# Side-chain changes in a minibinder against a MarR family regulator

A tryptophan on one helix is the most distinctive residue of this site on a DNA-binding MarR family transcriptional regulator from Actinomycetota. A 64-residue minibinder was varied against it, each mutant being made from and compared with the running best. All structures and binding effects here are computed predictions, not experimental observations.

Target sequence: MKSEWESADDSPGFLLWRVTLAWQRAMRTALAPHDLTHVQFVLLMSTWWLVEHDGPPTQQAVADHAGTDPMMTSQVLRKLADRDLLVRRADPADARARRLDLTAAGRDLLTGALADVERADREYFAAAGEDVAALVRGLRKLA

Starting binder: QLTDEERLERFEQDLTAKFQEALANGESFDAILNEYMTNIDLDDQQLDVFSTIFTLFKFRARNR

A model of the two together, with the target as the first chain:
């Protein structure tokens, strides 16, 4: 099999793959003291963001905001609810709808976890130096 | 006996291979998603890895 790239380091797709996996490991390490996986953190953060800006979201709204699959989102949110980090409540305007919110414990955990994630994120991207802005510009076009 | 870390790495590799095969065959990822979300009881770390790998393959499929 032949490729138009001479090595893996010339392929944007392969680099994205490697960077994502390495970055995810850094996030996992930063979150381990909080007993959180990265996807659990992302869904807590998305739920918090939506509560603060739009009001208590549906599960689908959380999945859309986080960019995660609805089935997987459902499973992760259930695990977070089982830990009492978030709750599902009846919508006052529609009793058949369920709206998500963080518990006080969930908000406290997220506050501590966010600080550690932000530090790990800064440390990870420090190696790119001056190129970070160009990286962000490129990624925005693809997102 | 494999360590927990080694078991997670094997899970990642097997999952990657399944998604790579589906991508190569032009198949939807839905069958893989249903298999893992309904038929296999994933622990928290496996679900995290699944989220990462699934997201990466979605980007590859979108950018064909």
């Amino acid at each position: 099999m032949k490729s138009e790239w001479e090595s893996a380091d010339d392929s944007p797709g392969f680099l994205l793959w490697r960077v994502t996996l390495a970055w995810q490991r850094a996030m996992r390490t930063a979150l381990a003291p909080h007993d959180l996986t990265h996807v659990q953190f992302v869904l807590l953060m998305s739920t918090w963001w939506l509560v603060e800006h739009d009001g208590p979201p549906t599960q689908q709204a959380v999945a859309d905001h986080a960019g995660t699959d609805p089935m997987m989102t459902s499973q992760v949110l259930r695990k977070l609810a089982d830990r009492d980090l978030l709750v599902r409540r009846a919508d006052p305007a529609d009793a058949r709808a369920r709206r998500l919110d963080l518990t006080a414990a969930g908000r406290d955990l997220l506050t501590g976890a966010l600080a550690d994630v932000e530090r790990a994120d800064r440390e990870y991207f420090a190696a790119a130096g001056e190129d970070v802005a160009a990286l962000v510009r490129g990624l925005r076009k693809l997102a | 006996q494999l360590t927990d870390e080694e078991r997670l790495e094997r899970f990642e590799q097997d999952l990657t291979a399944k998604f790579q095969e589906a991508l190569a065959n032009g198949e939807s990822f839905d069958a893989i998603l249903n298999e893992y979300m309904t038929n296999i009881d994933l622990d928290d770390q496996q679900l995290d890895v699944f989220s990462t790998i699934f997201t990466l393959f979605k980007f590859r499929a979108r950018n064909r």

In the starting model, binder helix 3 supplied most of the interface, running from target Lys79 past target Thr37, His38 and Val39 to the tryptophan, Trp17. Binder helix 1 also reached Trp17, while helix 2 lay against target Met71 and Met72. All changes below were made in the binder.

## Around the target tryptophan

With Leu42→Asp + Phe57→Leu, predicted binding was greatly reduced. Binder Leu42, in a loop, had only grazed target Lys79, while Phe57 in helix 3 had rested on target Trp17. The mutant could not be placed reliably on the target, and neither change could be blamed individually.

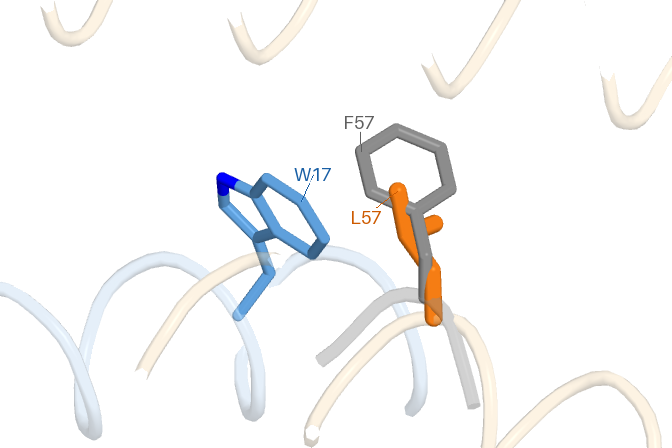
Phe57→Leu beside target Trp17, with the old side chain in gray, the new one in orange and the target in blue. Only one of the repeated predictions is pictured each time, with dashes for its possible hydrogen bonds; the text follows the consensus of the predictions, so the two can differ.

Phe59→Val left predicted binding essentially unchanged. Neither side chain at this helix 3 position kept a steady contact with the target, which probably explained the tolerance. The starting design remained the running best.

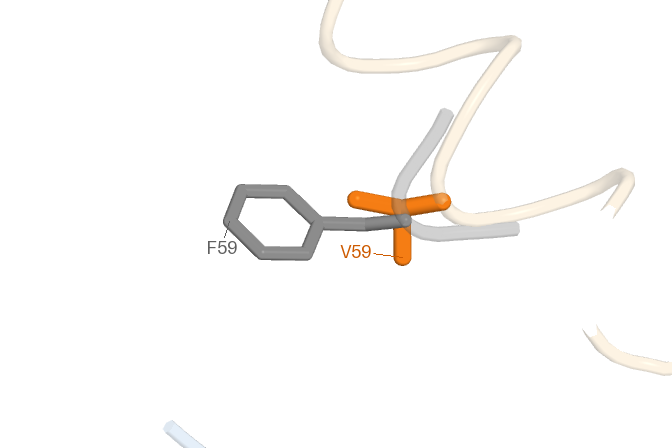
Phe59→Val, with no target residue near enough to be drawn.

Phe57→Ile was expected to enhance affinity, and this mutant became the running best. Isoleucine packed against target Trp17, as phenylalanine had. With the partner the same, the gain may have come from a compact, branched side chain fitting the indole ring more closely.

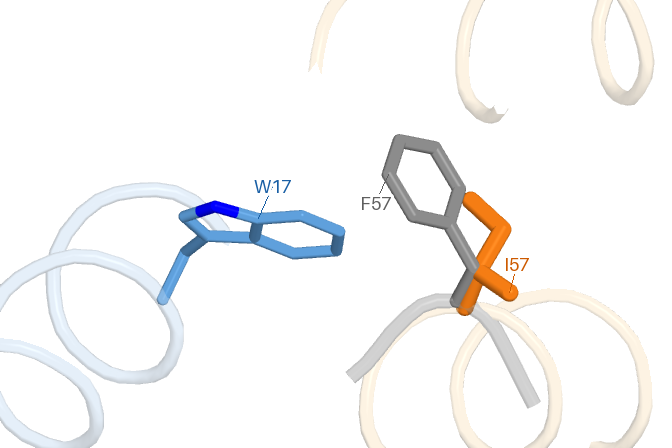
Phe57→Ile beside target Trp17.

Asn34→Trp + Ile57→Tyr was disfavored by the calculation. Binder position 34, in helix 2, only brushed target Met71 with either side chain. Tyr57 still lay against target Trp17, and binder Asp44 gained a hydrogen bond to target Gln40. Returning a bulky ring to position 57 was a plausible cause, although that change was not isolated.

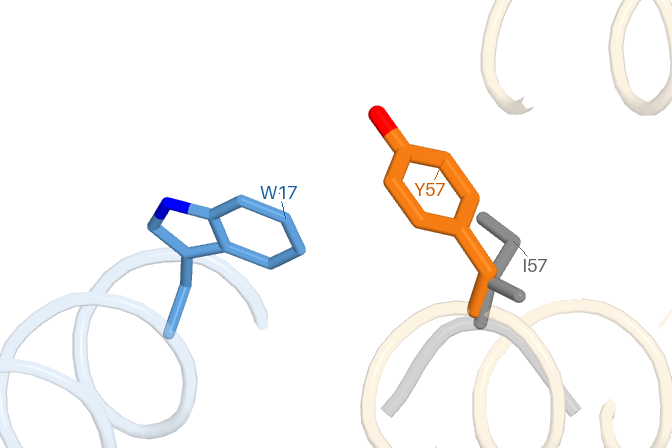
Ile57→Tyr beside target Trp17.

## Helix 1 and the flanks of helix 3

Glu12→Gln + Leu47→Pro was predicted to diminish binding sharply. In helix 1, binder Glu12 had lain against target Leu21 and formed a salt bridge with target Arg25. In helix 3, binder Leu47 had contacted target Val76 and Lys79. No dependable bound arrangement emerged for the mutant. Glutamine lacks the charge for a salt bridge and proline tends to disrupt helices, so either could have contributed.

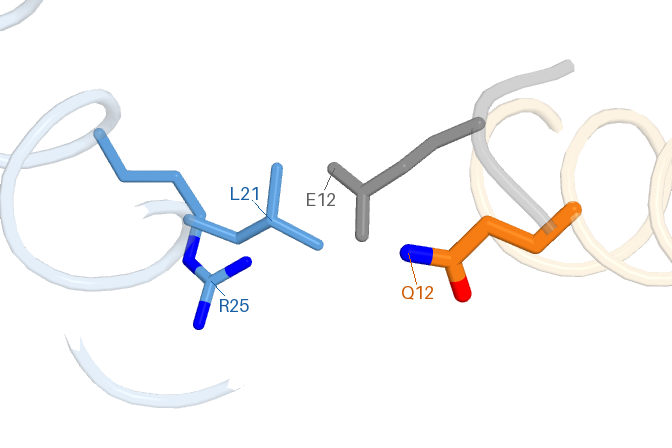
Glu12→Gln, laid onto the earlier design's pose, with target Leu21 and Arg25.

Thr16→Tyr + Ile57→Phe was computed to be unfavorable. Both binder positions, one in helix 1 and one in helix 3, contacted target Trp17 before and after. Restoring phenylalanine undid the earlier favorable change and may have sufficed to explain the loss, leaving the effect of Tyr16 uncertain.

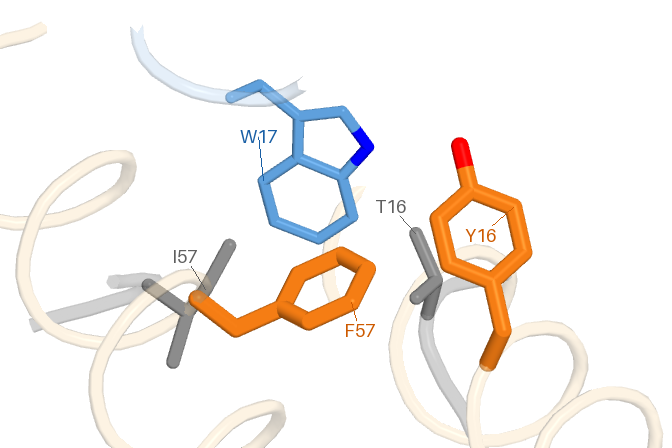
Thr16→Tyr + Ile57→Phe around target Trp17.

After Leu47→Glu, predicted binding was about the same, and the running best kept leucine. Glutamate maintained the contact with target Val76 and replaced packing against target Lys79 with a salt bridge. Its methylene groups and new charge pairing apparently made up for the lost leucine.

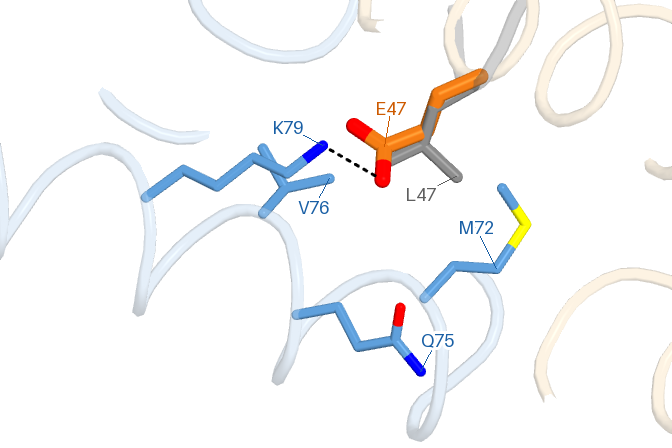
Leu47→Glu among target Met72, Gln75, Val76 and Lys79.

Phe54→Asp was expected to reduce affinity severely. The phenyl ring, midway along binder helix 3, had covered target Asp69 and Met72, whereas aspartate scarcely reached Asp69. Binder Leu47 also lost target Val76, although binder Thr52 gained contact with target Leu21. The likely costs were the loss of nonpolar packing and the placement of a negative charge near another carboxylate.

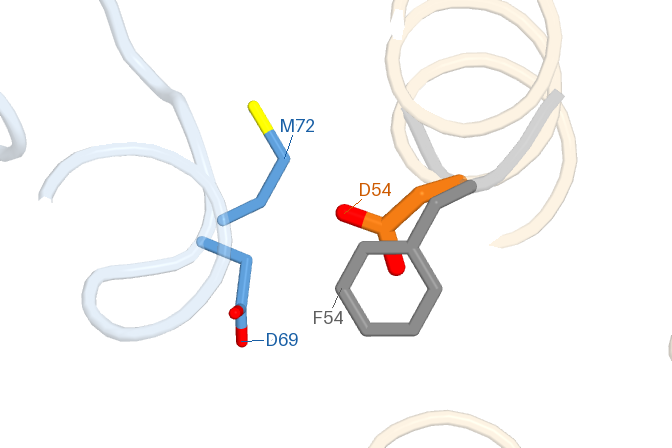
Phe54→Asp with target Asp69 and Met72.

Arg62→Lys was computed to be neutral and was not retained. Near the end of binder helix 3, neither basic side chain engaged the target consistently. Binder Arg60 lost its contact with target Trp17 at no evident cost.

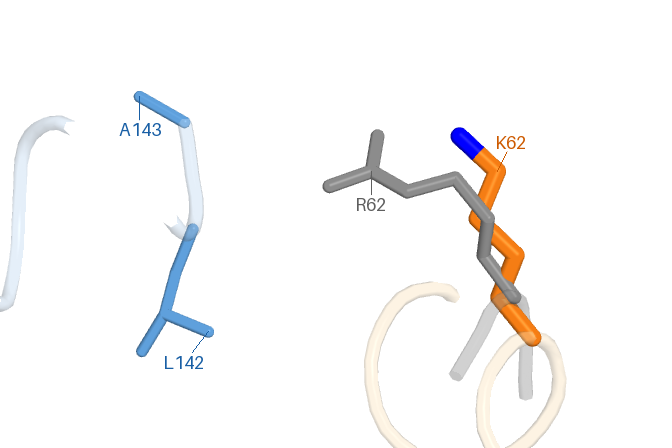
Arg62→Lys with target Leu142 and Ala143.

Leu47→Ala was predicted to diminish binding. Leucine had spanned target Val76 and Lys79, but alanine held on to neither. Together with the tolerated glutamate, this suggested that the position needed a side chain long enough to reach that patch.

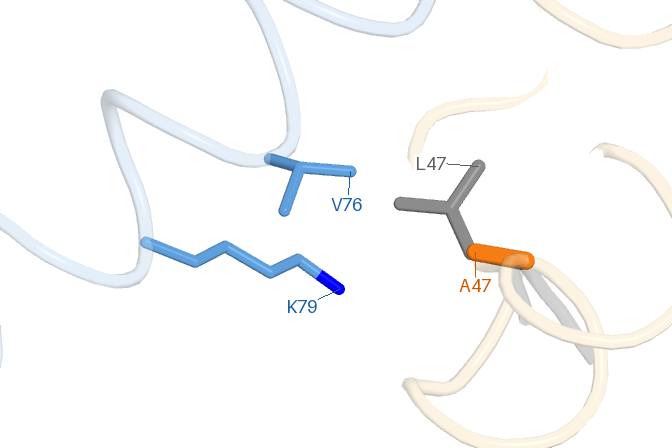
Leu47→Ala with target Val76 and Lys79.

## The target segment from Thr37 to Val39

Asp48→Ser + Ser51→Ala was predicted to boost binding, and both helix 3 changes joined Ile57 in the running best. Like aspartate, Ser48 hydrogen-bonded to the backbone of target His38 and Val39 and lay against target Thr37 and Val39. It gave up packing against His38 and added a backbone hydrogen bond with target Gln24. Ala51 kept the contact with target Val39 and also reached target Met72.

Elsewhere, binder Leu8 and Gln45 settled against target Arg28, and Gln45 also met target Thr37, while binder Met37 lost its backbone hydrogen bond with target Gln75. A smaller polar group at position 48 may have let the helix seat better, and alanine suits both a helix and nonpolar neighbors. The two contributions could not be separated.

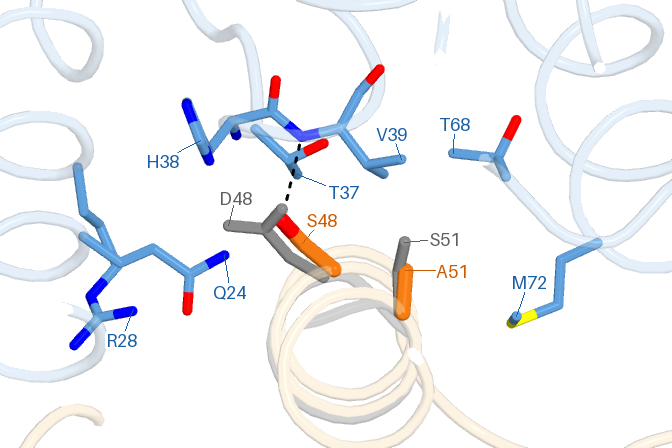
Asp48→Ser + Ser51→Ala with target residues including Gln24, Arg28, Thr37, His38, Val39 and Met72.

## The target helix from Trp17 to Arg28

For Glu12→Met, predicted binding was reduced. Methionine preserved the packing against target Leu21 but could not form the salt bridge with target Arg25, which paired with binder Glu9 instead. Binder Ser48 also lost its bond to target Gln24, and binder Ala51 its contact with target Met72. The charge at position 12 therefore seemed to supply something that nonpolar contact alone did not.

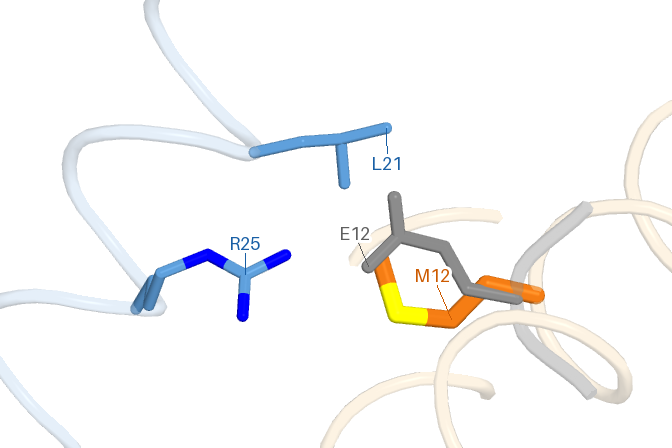
Glu12→Met with target Leu21 and Arg25.

Thr16→Ser + Asn63→His made no appreciable difference to predicted binding and was not carried forward. Serine contacted target Trp17 as threonine had, and binder Gln20 now touched the same ring. Binder position 63, at the end of helix 3, had no lasting target contact in either form. The threonine methyl group appeared dispensable in this pairing.

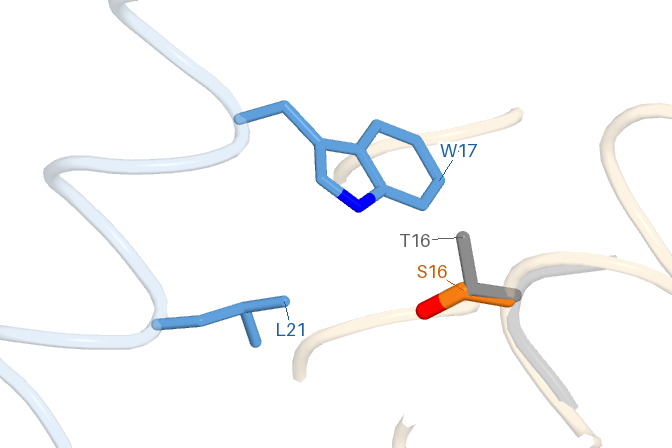
Thr16→Ser with target Trp17 and Leu21.

Gln45→Asp + Phe59→Leu was strongly disfavored by the calculation. Early in binder helix 3, Gln45 had rested on target Arg28 and Thr37, which the shorter aspartate hardly reached despite its complementary charge to arginine. Binder Phe59 by this stage contacted target Leu16, and leucine did not. Binder Met37 regained its bond to target Gln75. Either packing loss could have mattered, since the earlier tolerance of Val59 came when that position had no steady contact to lose.

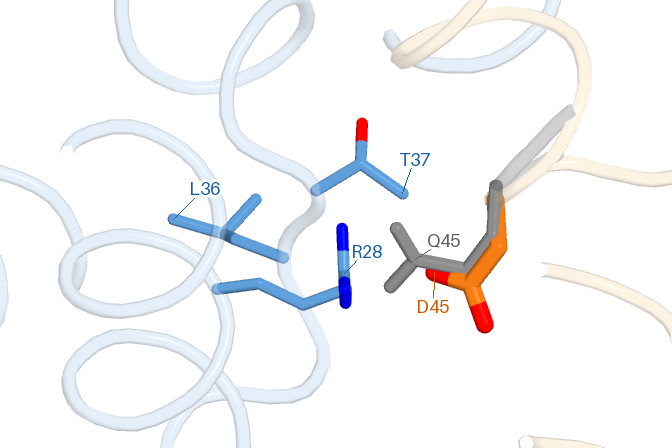
Gln45→Asp with target Arg28, Leu36 and Thr37.

## The target backbone at His38 and the nearby arginines

Ser48→Leu was computed to be highly unfavorable. Serine had bonded to target Gln24 and to the backbone of target His38 and Val39, whereas the mutant yielded no trustworthy model of the complex. A leucine side chain cannot form hydrogen bonds and was probably too large for this close, polar approach.

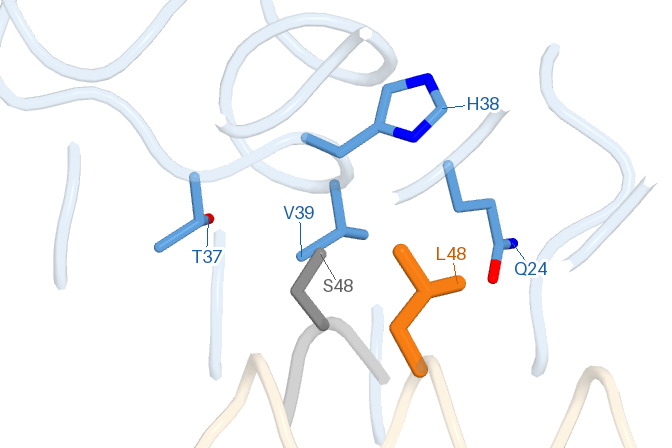
Ser48→Leu with target Gln24, Thr37, His38 and Val39.

Asn34→Tyr + Ser48→Asp was expected to reduce affinity. Binder position 34 again only skimmed target Met71. Asp48 kept the bonds to the backbone of target His38 and Val39 and formed a salt bridge with target Arg28, but lost the bond to target Gln24. Binder Met37 and Leu47 regained target Gln75 and Lys79, respectively. Against this, binder Leu8 and Leu33 lost their packing with target Arg28 and Met72, and binder Glu12 lost its salt bridge with target Arg25. The result was consistent with a preference for serine at position 48, although an effect of Tyr34 could not be excluded.

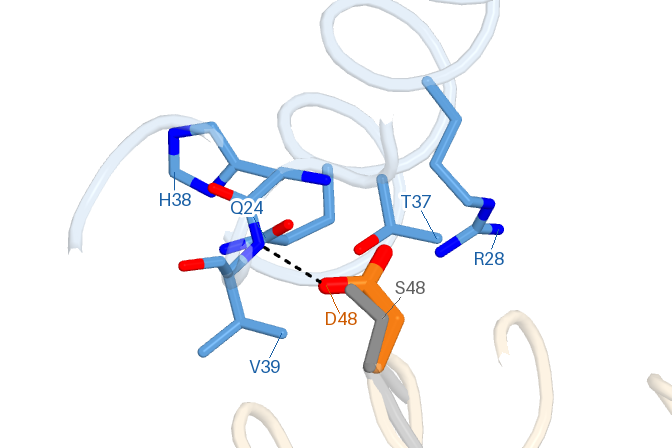
Ser48→Asp with target Gln24, Arg28, Thr37, His38 and Val39.

With Glu9→Asp, predicted binding was effectively unchanged, and the running best stood. Both acids at this helix 1 position made only marginal contact with target Arg25, so shortening the side chain presumably gave up little.

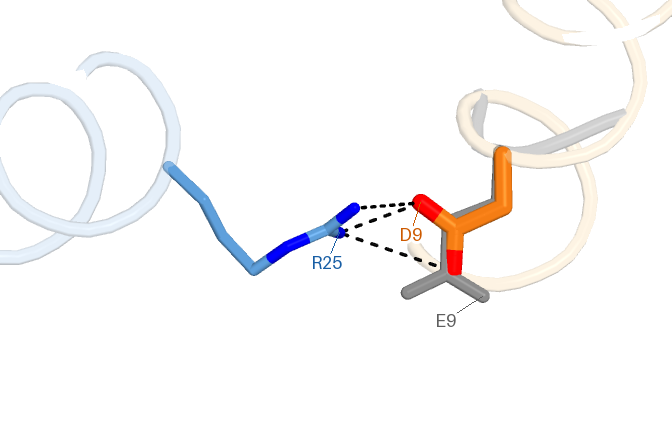
Glu9→Asp with target Arg25.

## The interface as a whole

The best design overall carried Asp48→Ser + Ser51→Ala + Phe57→Ile. Its predicted binding was greatly improved over the start, and its interface was modelled with confidence.

Final binder: QLTDEERLERFEQDLTAKFQEALANGESFDAILNEYMTNIDLDDQQLSVFATIFTLIKFRARNR

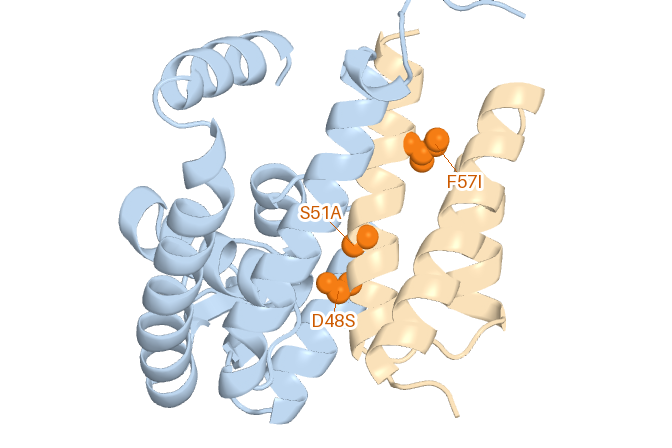
The final complex, with the target in pale blue, the binder in pale orange and the side chains that differ from the start as orange spheres.

The predictions favored a binder whose helix 3 approached the target with small side chains: serine at position 48, bonding to the backbone of target His38 and Val39, together with alanine at 51 against target Val39 and Met72. On either side, they favored phenylalanine at 54 over target Asp69 and Met72, isoleucine rather than phenylalanine at 57 against target Trp17, and leucine or glutamate at 47 to reach target Val76 and Lys79. In helix 1 they favored glutamate at 12, paired with target Arg25. Keeping binder Gln45 and Phe59 was supported only jointly, while binder positions 9, 62 and 63 tolerated the changes tried.

The calculations argued against a bulky nonpolar residue at binder position 48, aspartate at 54, truncation at 47 and loss of the charge at 12. Less certainly, because they came with other changes, they also argued against proline at 47 and tyrosine at 57.